Scientist: What surface does this antibody Fv cover on the 2Fe-2S ferredoxin-type domain of the tert-butanol monooxygenase / tert-amyl alcohol desaturase reductase subunit from Aquincola tertiaricarbonis?

The target is FQIKIASTGTVLTVPNDKSIAQVLGEHGIEVPTSCQSGLCGTCKVRYLAGDVEHRDYLLSAEARTQFLTTCVSRSKGATLVLDL

The starting design is VH: EVQLQESGPSLVKPSQTLSLTCSVTGDSVEVFLLSWIRKFPGNKLEYMGYILDDENKYYHPSLKSRISITRDTSKNQYYLQLNSVTTEDTATYYCARATPGYWGQGTSVTVSS VL: DIVLTQSPATLSVTPGDSVSLSCRASQSLDNYLHWYQQKSHESPRLLIKYASMLLSGIPSRFSGSGSGTDFTLSINSVETEDFGMYFCQQRQFPAYTFGGGTKLEIK

Predicted complex (target, then binder):
């Protein structure tokens, strides 16, 4: 699947063997924090569009309507638009 | 360099529709998220909503029944419509891009009979 | 709705002073808090995103700190161009509420 950075329009491919967080870090895109396990809310990023497959153990059901965890969450669809 | 400029009427009567245009100059392909924000008398800011380049939208819950944000890619323009205005809609209206990091100059709108 | 309370409402200082502006939230925002500056007769501009991330081109005398409900914008050695309005905005919850602002003015 792909991610799109809303501020710049940058589109990045997230392959099956990498997390969103890894892809963002590889492309020098700064996020508030980094987390590799999905167990901390500091890797939380707001998404503006897309169908998220949430894999975290932290976010409430309400929070998942607005946020994903970049360390573990993926997309059910083709593209996620991140509020970065 | 992308620049944003708001335009539209400076005076609108109550119950009418307020229609504003945000014109994009420079490299318009770099506008992926466009927001509308207004500043009331007394320095209170309100985030009204956004439109993405894929037409996904967000509207402030209190405005949802009367706001419309649209765009015309052929003209590099974004539009705000606010229906059934009252004197409480008197404000300076801004369009902004990104989160919103970069704002237009703003356009002052007075709602008065 | 999320309420952001900025204090003080007005802060009068002499250039060269160091100041701190407060923003307090009615609920935890984690770090989803942005700071804006609006000088007289200008449009707002974003200074700091995510509580502490300074935007490119913003002078290093500006810094942000805090998380959860209590956030601070600090200006080390205020310059004459720094006078104006400062707003916080939360991005954690829809409506994306702004604070009422702090006016930084010359003493």
């Amino acid at each position: 699947f792909q991610i799109k950075i809303a501020s710049t329009g940058t589109v990045l491919t997230v392959p099956n063997d990498k997390s969103i967080a890894q892809v963002l870090g590889e492309h020098g895109i700064e996020v508030p924090t980094s987390c590799q396990s999905g167990l901390c809310g500091t890797c939380k990023v707001r998404y503006l569009a897309g169908d998220v497959e949430h894999r975290d153990y932290l976010l409430s059901a309400e929070a998942r309507t607005q946020f994903l965890t970049t360390c573990v969450s993926r997309s059910k669809g083709a593209t996620l638009v991140l509020d970065l | 360099e992308v620049q944003l400029q708001e335009s539209g009427p400076s005076l609108v009567k109550p119950s009418q529709t307020l229609s504003l245009t945000c014109s994009v100059t420079g490299d318009s392909v770099e506008v992926f998220l466009l927001s509308w924000i207004r500043k009331f008398p007394g320095n209170k800011l309100e985030y009204m909503g956004y439109i993405l380049d894929d037409e996904n939208k967000y509207y402030h819950p209190s405005l949802k029944s009367r706001i419309s944000i649209t765009r015309d890619t052929s003209k590099n323009q974004y539009y705000l419509q606010l229906n059934s205005v009252t004197t409480e809609d008197t404000a300076t209206y801004y369009c902004a891009r990104a989160t919103p990091g970069y704002w237009g100059q703003g356009t002052s709108v007075t709602v008065s009979s | 709705d999320i309420v952001l309370t900025q204090s003080p409402a007005t802060l009068s200082v002499t250039p060269g002073d160091s100041v701190s502006l407060s923003c307090r939230a009615s609920q935890s925002l984690d770090n989803y808090l942005h700071w804006y500056q609006q000088k007289s007769h200008e449009s707002p501009r974003l200074l700091i995103k995510y509580a502490s991330m300074l935007l490119s081109g913003i002078p290093s005398r500006f810094s942000g700190s805090g998380s959860g409900t209590d956030f601070t914008l600090s200006i080390n050695s205020v310059e004459t161009e720094d006078f104006g309005m400062y707003f916080c905005q939360q991005r954690q919850f829809p409506a994306y509420t702004f604070g009422g602002g702090t006016k930084l003015e010359i003493k």

Colleague: Mostly strands and loops, with VH around Lys4 to Gly9 and Leu48, and VL around Pro32, Lys44, Arg46, Phe67 and Asp83. Numbering is sequential along each chain, and residues without VH or VL are the target's. All structures and outcomes here are computed predictions, not measurements.

Scientist: Tighter or looser binding after VL Asn31→Trp + Tyr32→Trp + Arg91→Trp?

Colleague: Predicted looser, so the start remains the running best. VL Tyr32 normally hydrogen-bonds to Lys44's backbone, and VL Arg91 forms a salt bridge with Asp83. Lost charge or added bulk could matter, but no reliable pose emerges.

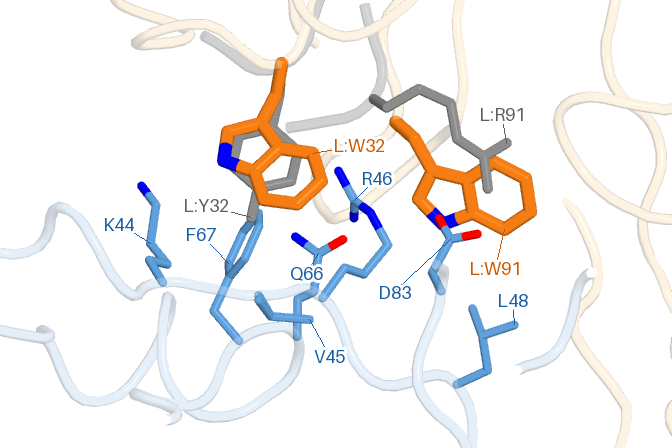
VL Tyr32→Trp + Arg91→Trp near Lys44, Arg46 and Asp83, with old side chains gray, new ones orange and target residues blue. Throughout, dashed lines are the polar contacts of just the one model drawn; the description keeps to bonds found in a majority of the models.

Scientist: Any binding benefit from VH Glu30→Ser + Phe32→Val?

Colleague: Yes, a predicted benefit, and both carry forward. VH Phe32 lies against Lys4, Thr8 and Gly9, while valine meets Lys4 and Ala6. VH Ser30 only grazes the target, and VH Arg97 gains a hydrogen bond to Ser7's backbone. Smaller side chains may let VH settle better.

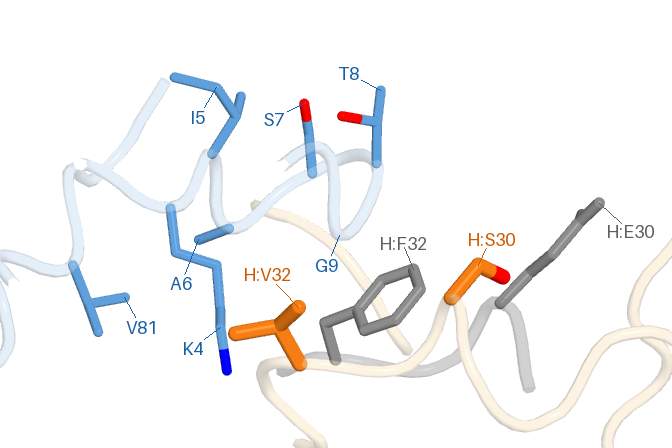
VH Glu30→Ser + Phe32→Val beside Lys4 to Gly9.

Scientist: Does the Fv bind better with VH Leu52→Arg + VL Tyr50→Phe + Tyr96→Ile?

Colleague: No, far worse in prediction, with no dependable pose. Arginine puts charge where VH Leu52 meets hydrophobic Leu48, and phenylalanine lacks the hydroxyl VL Tyr50 could offer Asp83's backbone. Either might hurt.

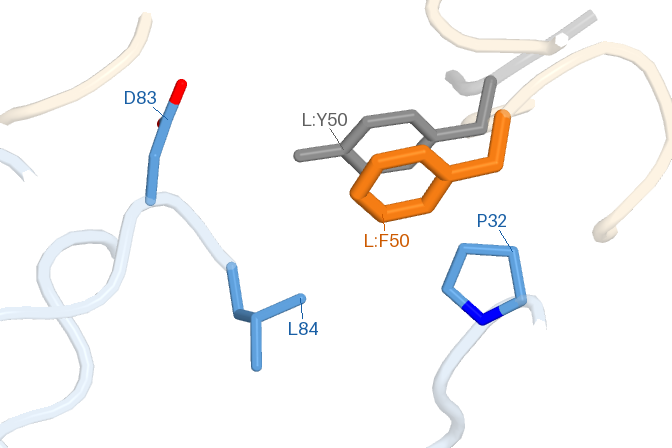
VL Tyr50→Phe near Pro32 and Asp83.

Scientist: Tighter or looser after VL Asn31→Tyr + Tyr50→Val + Arg91→Trp?

Colleague: Looser, as modelled. The pose is uncertain, but the changes remove both side chains that hold Asp83, including the ring resting on Pro32.

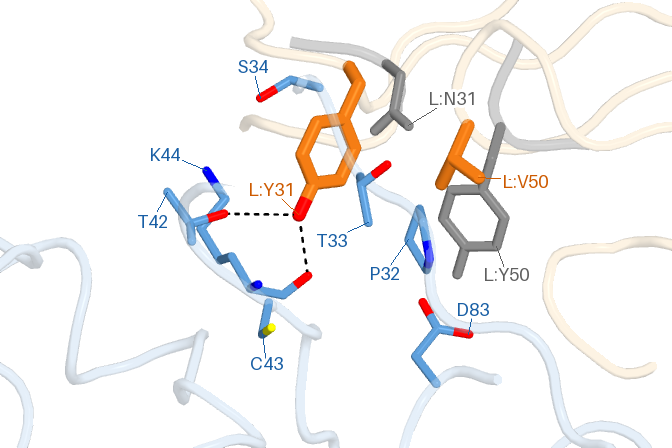
VL Asn31→Tyr + Tyr50→Val near Pro32, Thr33 and Asp83.

Scientist: Any benefit from VH Ser30→Asn + Leu52→Phe + VL Asn31→His?

Colleague: None. It's a large predicted liability, without a credible pose. Only VH Leu52 has a substantial contact to lose, so perhaps leucine's shape suits Leu48.

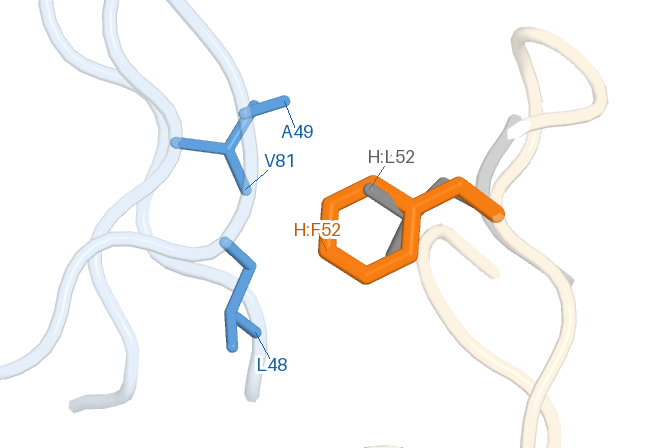
VH Leu52→Phe near Leu48, Ala49 and Val81.

Scientist: Is binding better with VH Ala98→Gly + VL Tyr32→Phe + Gln92→Glu?

Colleague: Yes, predicted better, giving a new running best. VL Glu92 keeps glutamine's contacts with Phe67 and Arg46's backbone and adds a salt bridge to Lys44. That may outweigh VL Phe32 losing its hydrogen bond and VH Gly98 easing off Ser7, though no change is tested alone.

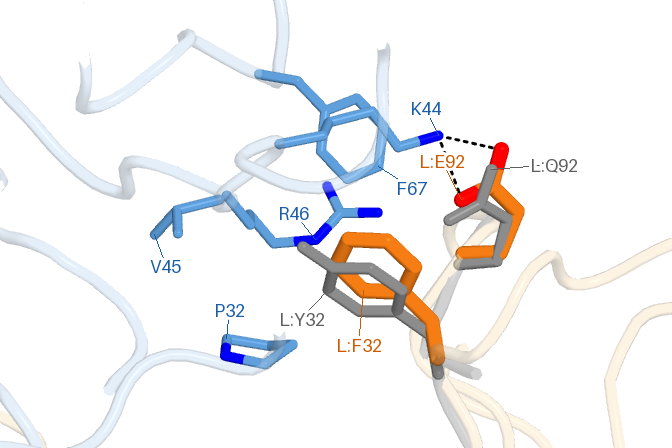
VL Tyr32→Phe + Gln92→Glu around Lys44, Arg46 and Phe67.

Scientist: Tighter or looser after VH Val32→Thr + VL Arg91→Tyr + Phe93→Leu?

Colleague: Much looser, by prediction, and no pose is convincing. Threonine brings a hydroxyl to valine's contact with Ala6, and tyrosine cannot replace the charge pairing with Asp83.

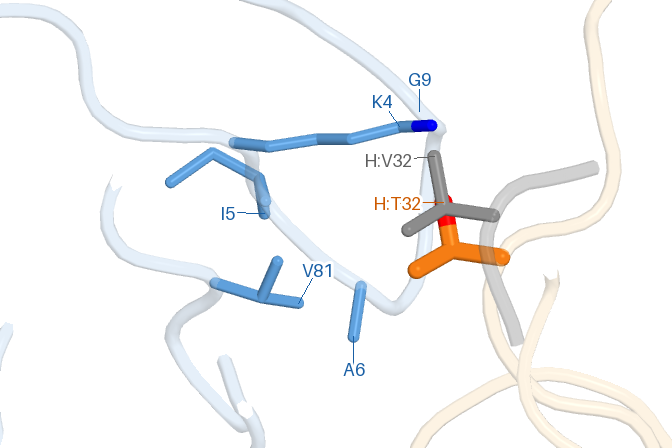
VH Val32→Thr near Lys4, Ala6 and Gly9.

Scientist: Any benefit from VH Tyr50→Lys + Leu52→Arg + VL Glu92→Phe?

Colleague: None, a heavy predicted cost. Two contacts with Leu48 become positively charged, and an acid paired with Lys44 disappears. Without a trustworthy pose, these are only suspects.

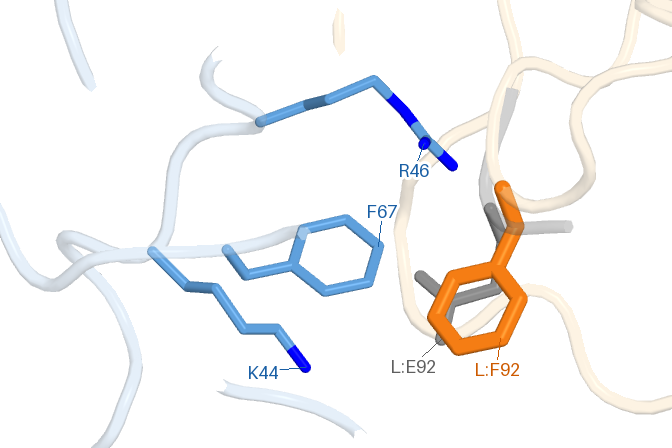
VL Glu92→Phe near Lys44, Arg46 and Phe67.

Scientist: Does it bind better with VH Leu33→Val + VL Asn31→Ser + Tyr96→Phe?

Colleague: Yes, better as computed, and all three stay. Where VL Asn31 only brushes Pro32, serine hydrogen-bonds to Thr33's backbone, and VL Phe32 also reaches Pro32. These may explain the gain, since VH Val33 keeps Ala6 and Leu48, and VL Phe96 keeps Arg46.

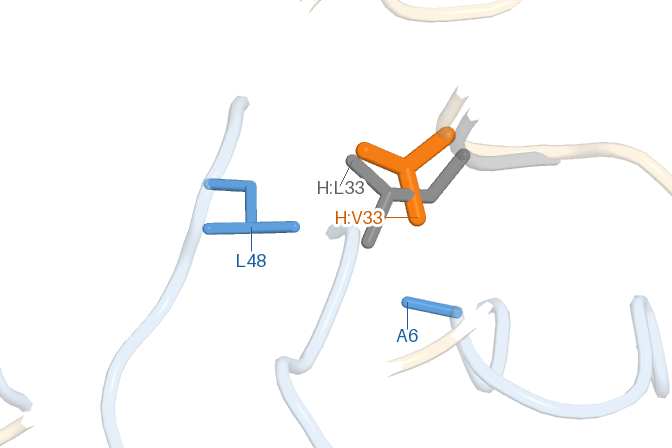
VH Leu33→Val beside Ala6 and Leu48.

Scientist: Tighter or looser after VH Val32→Trp + Asp53→Gln?

Colleague: Predicted looser. Tryptophan trades Ala6 for Val11 and hydrogen-bonds to Gly9's backbone, but glutamine loses aspartate's salt bridge to Lys4. The new contacts apparently don't compensate.

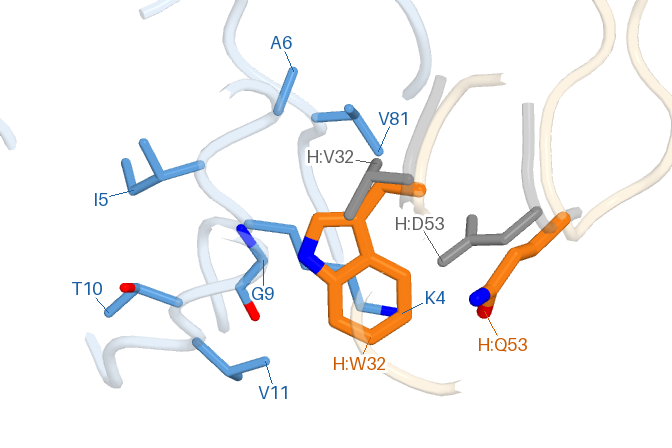
VH Val32→Trp + Asp53→Gln near Lys4, Gly9 and Val11.

Scientist: Any benefit from VH Ser28→Pro + Lys57→Thr + VL Met53→Ile?

Colleague: No predicted benefit or harm, so the running best stands. Neither VH position steadily touches the target, and isoleucine covers Glu30 and Val31 as methionine does.

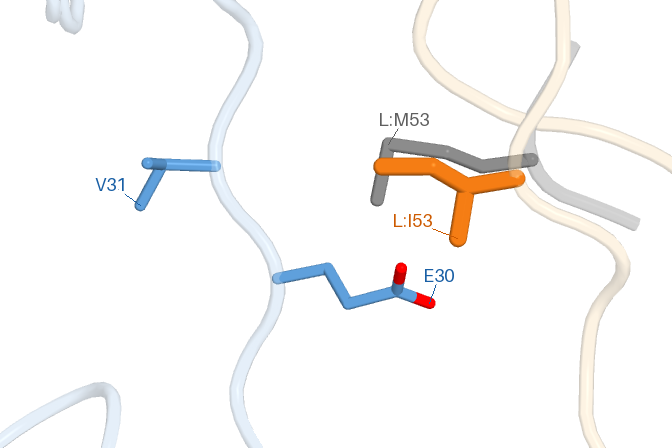
VL Met53→Ile beside Glu30 and Val31.

Scientist: Is binding better with VH Val32→Glu + Thr99→Ser + VL Phe96→His?

Colleague: No, predicted far worse, and the pose is unresolved. Polar groups replace nonpolar ones against Ala6 and Arg46, which may spoil the packing.

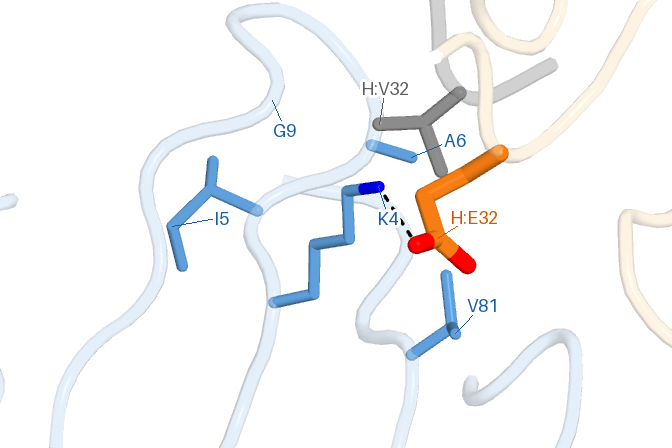
VH Val32→Glu near Lys4, Ala6 and Gly9.

Scientist: Tighter or looser after VL Phe32→Trp + Met53→Val + Glu92→Asp?

Colleague: Far looser in the model. Tryptophan adds contacts with Val45 and Arg46, but valine loses Val31, and aspartate loses Phe67 while still pairing with Lys44. Charge alone seems insufficient, and the larger ring may crowd the site.

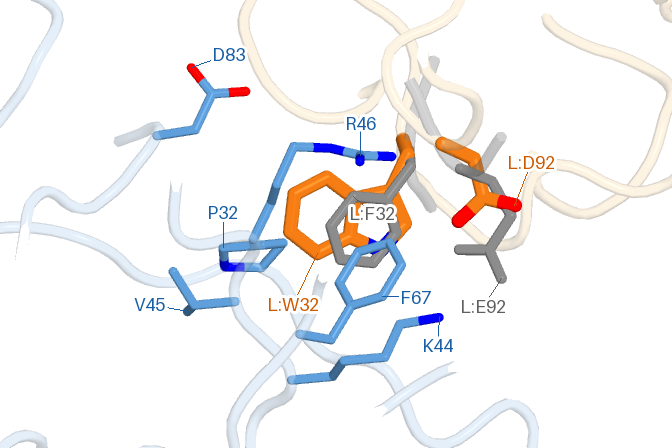
VL Phe32→Trp + Glu92→Asp around Lys44, Arg46 and Phe67.

Scientist: Any benefit from VL Met53→Ile + Glu92→Tyr + Phe93→Thr?

Colleague: None, a predicted liability. Tyrosine keeps Phe67 but gives up the Lys44 salt bridge, a plausible cause. Isoleucine also loses Val31 here, and VL Phe32 slips off Pro32.

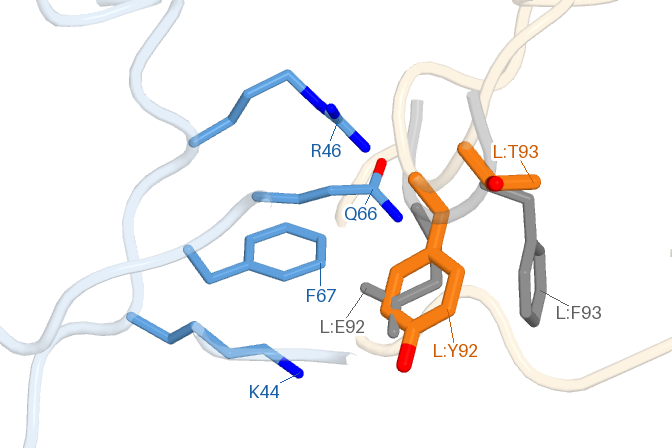
VL Glu92→Tyr + Phe93→Thr near Lys44, Gln66 and Phe67.

Scientist: Does it bind better with VH Asp53→Ser + Asp54→Glu + VL Phe32→Leu?

Colleague: No, modelled worse. Serine drops the Lys4 salt bridge, and leucine keeps only Phe67, whereas the ring also spans Pro32 and Lys44. New contacts elsewhere with Leu48, Val81 and Asp83 seemingly fall short.

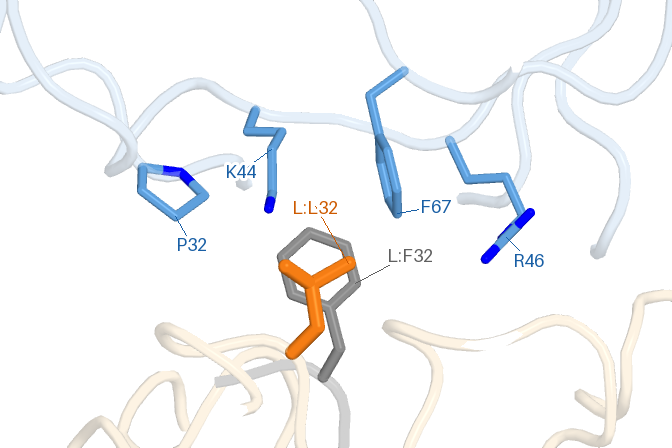
VL Phe32→Leu near Pro32, Lys44 and Phe67.

Scientist: Tighter or looser after VH Asp53→Glu + VL Leu55→Met + Pro94→Tyr?

Colleague: Predicted tighter, and this becomes the running best. VL Tyr94 lies against Arg46 and Gln66, which proline only skims, so its broad ring may be helping. Glutamate preserves the Lys4 salt bridge, and VL Met55 makes no steady contact.

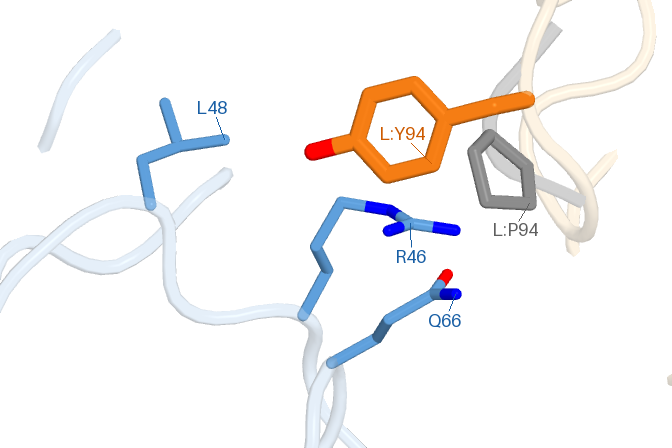
VL Pro94→Tyr near Arg46, Leu48 and Gln66.

Scientist: Any benefit from VH Gly101→Asp + VL Phe93→Asp?

Colleague: None. It's a predicted liability, so neither is kept. VH Asp101 merely grazes Ser7, and VL Asp93 forms no salt bridge with nearby Arg46. The contacts don't explain the decline.

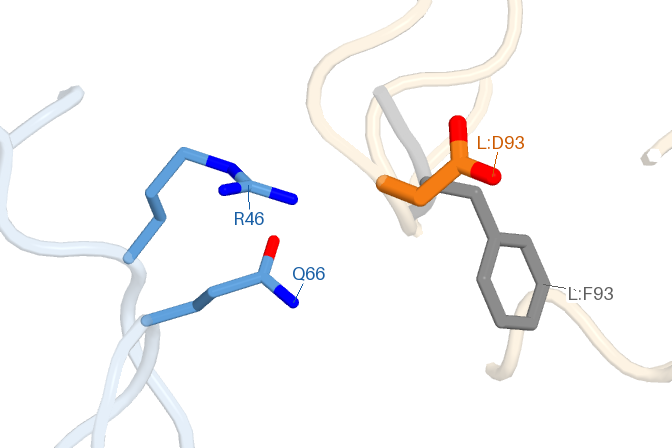
VL Phe93→Asp near Arg46 and Gln66.

Scientist: Which design is best overall?

Colleague: The one completed by VH Asp53→Glu + VL Leu55→Met + Pro94→Tyr. It is predicted to bind far better than the start, with moderate confidence in the interface.

Its sequence is VH: EVQLQESGPSLVKPSQTLSLTCSVTGDSVSVVVLSWIRKFPGNKLEYMGYILEDENKYYHPSLKSRISITRDTSKNQYYLQLNSVTTEDTATYYCARGTPGYWGQGTSVTVSS VL: DIVLTQSPATLSVTPGDSVSLSCRASQSLDSFLHWYQQKSHESPRLLIKYASMLMSGIPSRFSGSGSGTDFTLSINSVETEDFGMYFCQQREFYAFTFGGGTKLEIK

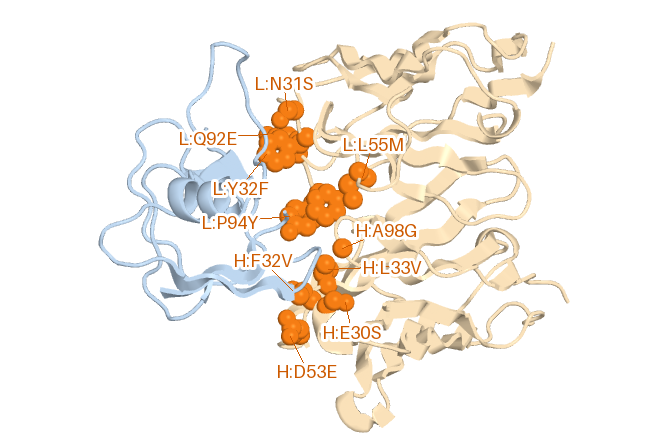
The final complex, with the target pale blue, the binder pale orange and side chains that differ from the start as orange spheres.

Scientist: What does this target want from a binder?

Colleague: The predictions favor complementary charges: an acid at VH 53 for Lys4, VL Asp30 and Glu92 for Lys44, and VL Arg91 for Asp83. Glutamate's length at VL 92 also reaches Phe67.

Around those, they favor valines at VH 32 and 33 by Ala6 and Leu48, with VH Tyr50 and Leu52 also covering Leu48. Rings suit VL 32 between Pro32, Lys44 and Phe67, VL 50 on Pro32, and VL 94 and 96 on Arg46. VL Ser31 and VH Arg97 supply hydrogen bonds to the backbone.

They disfavor removing those salt bridges, putting positive charge against Leu48, polar side chains at VH 32, and tryptophan at position 32 of either chain. Every trial combines changes, so each preference remains an inference.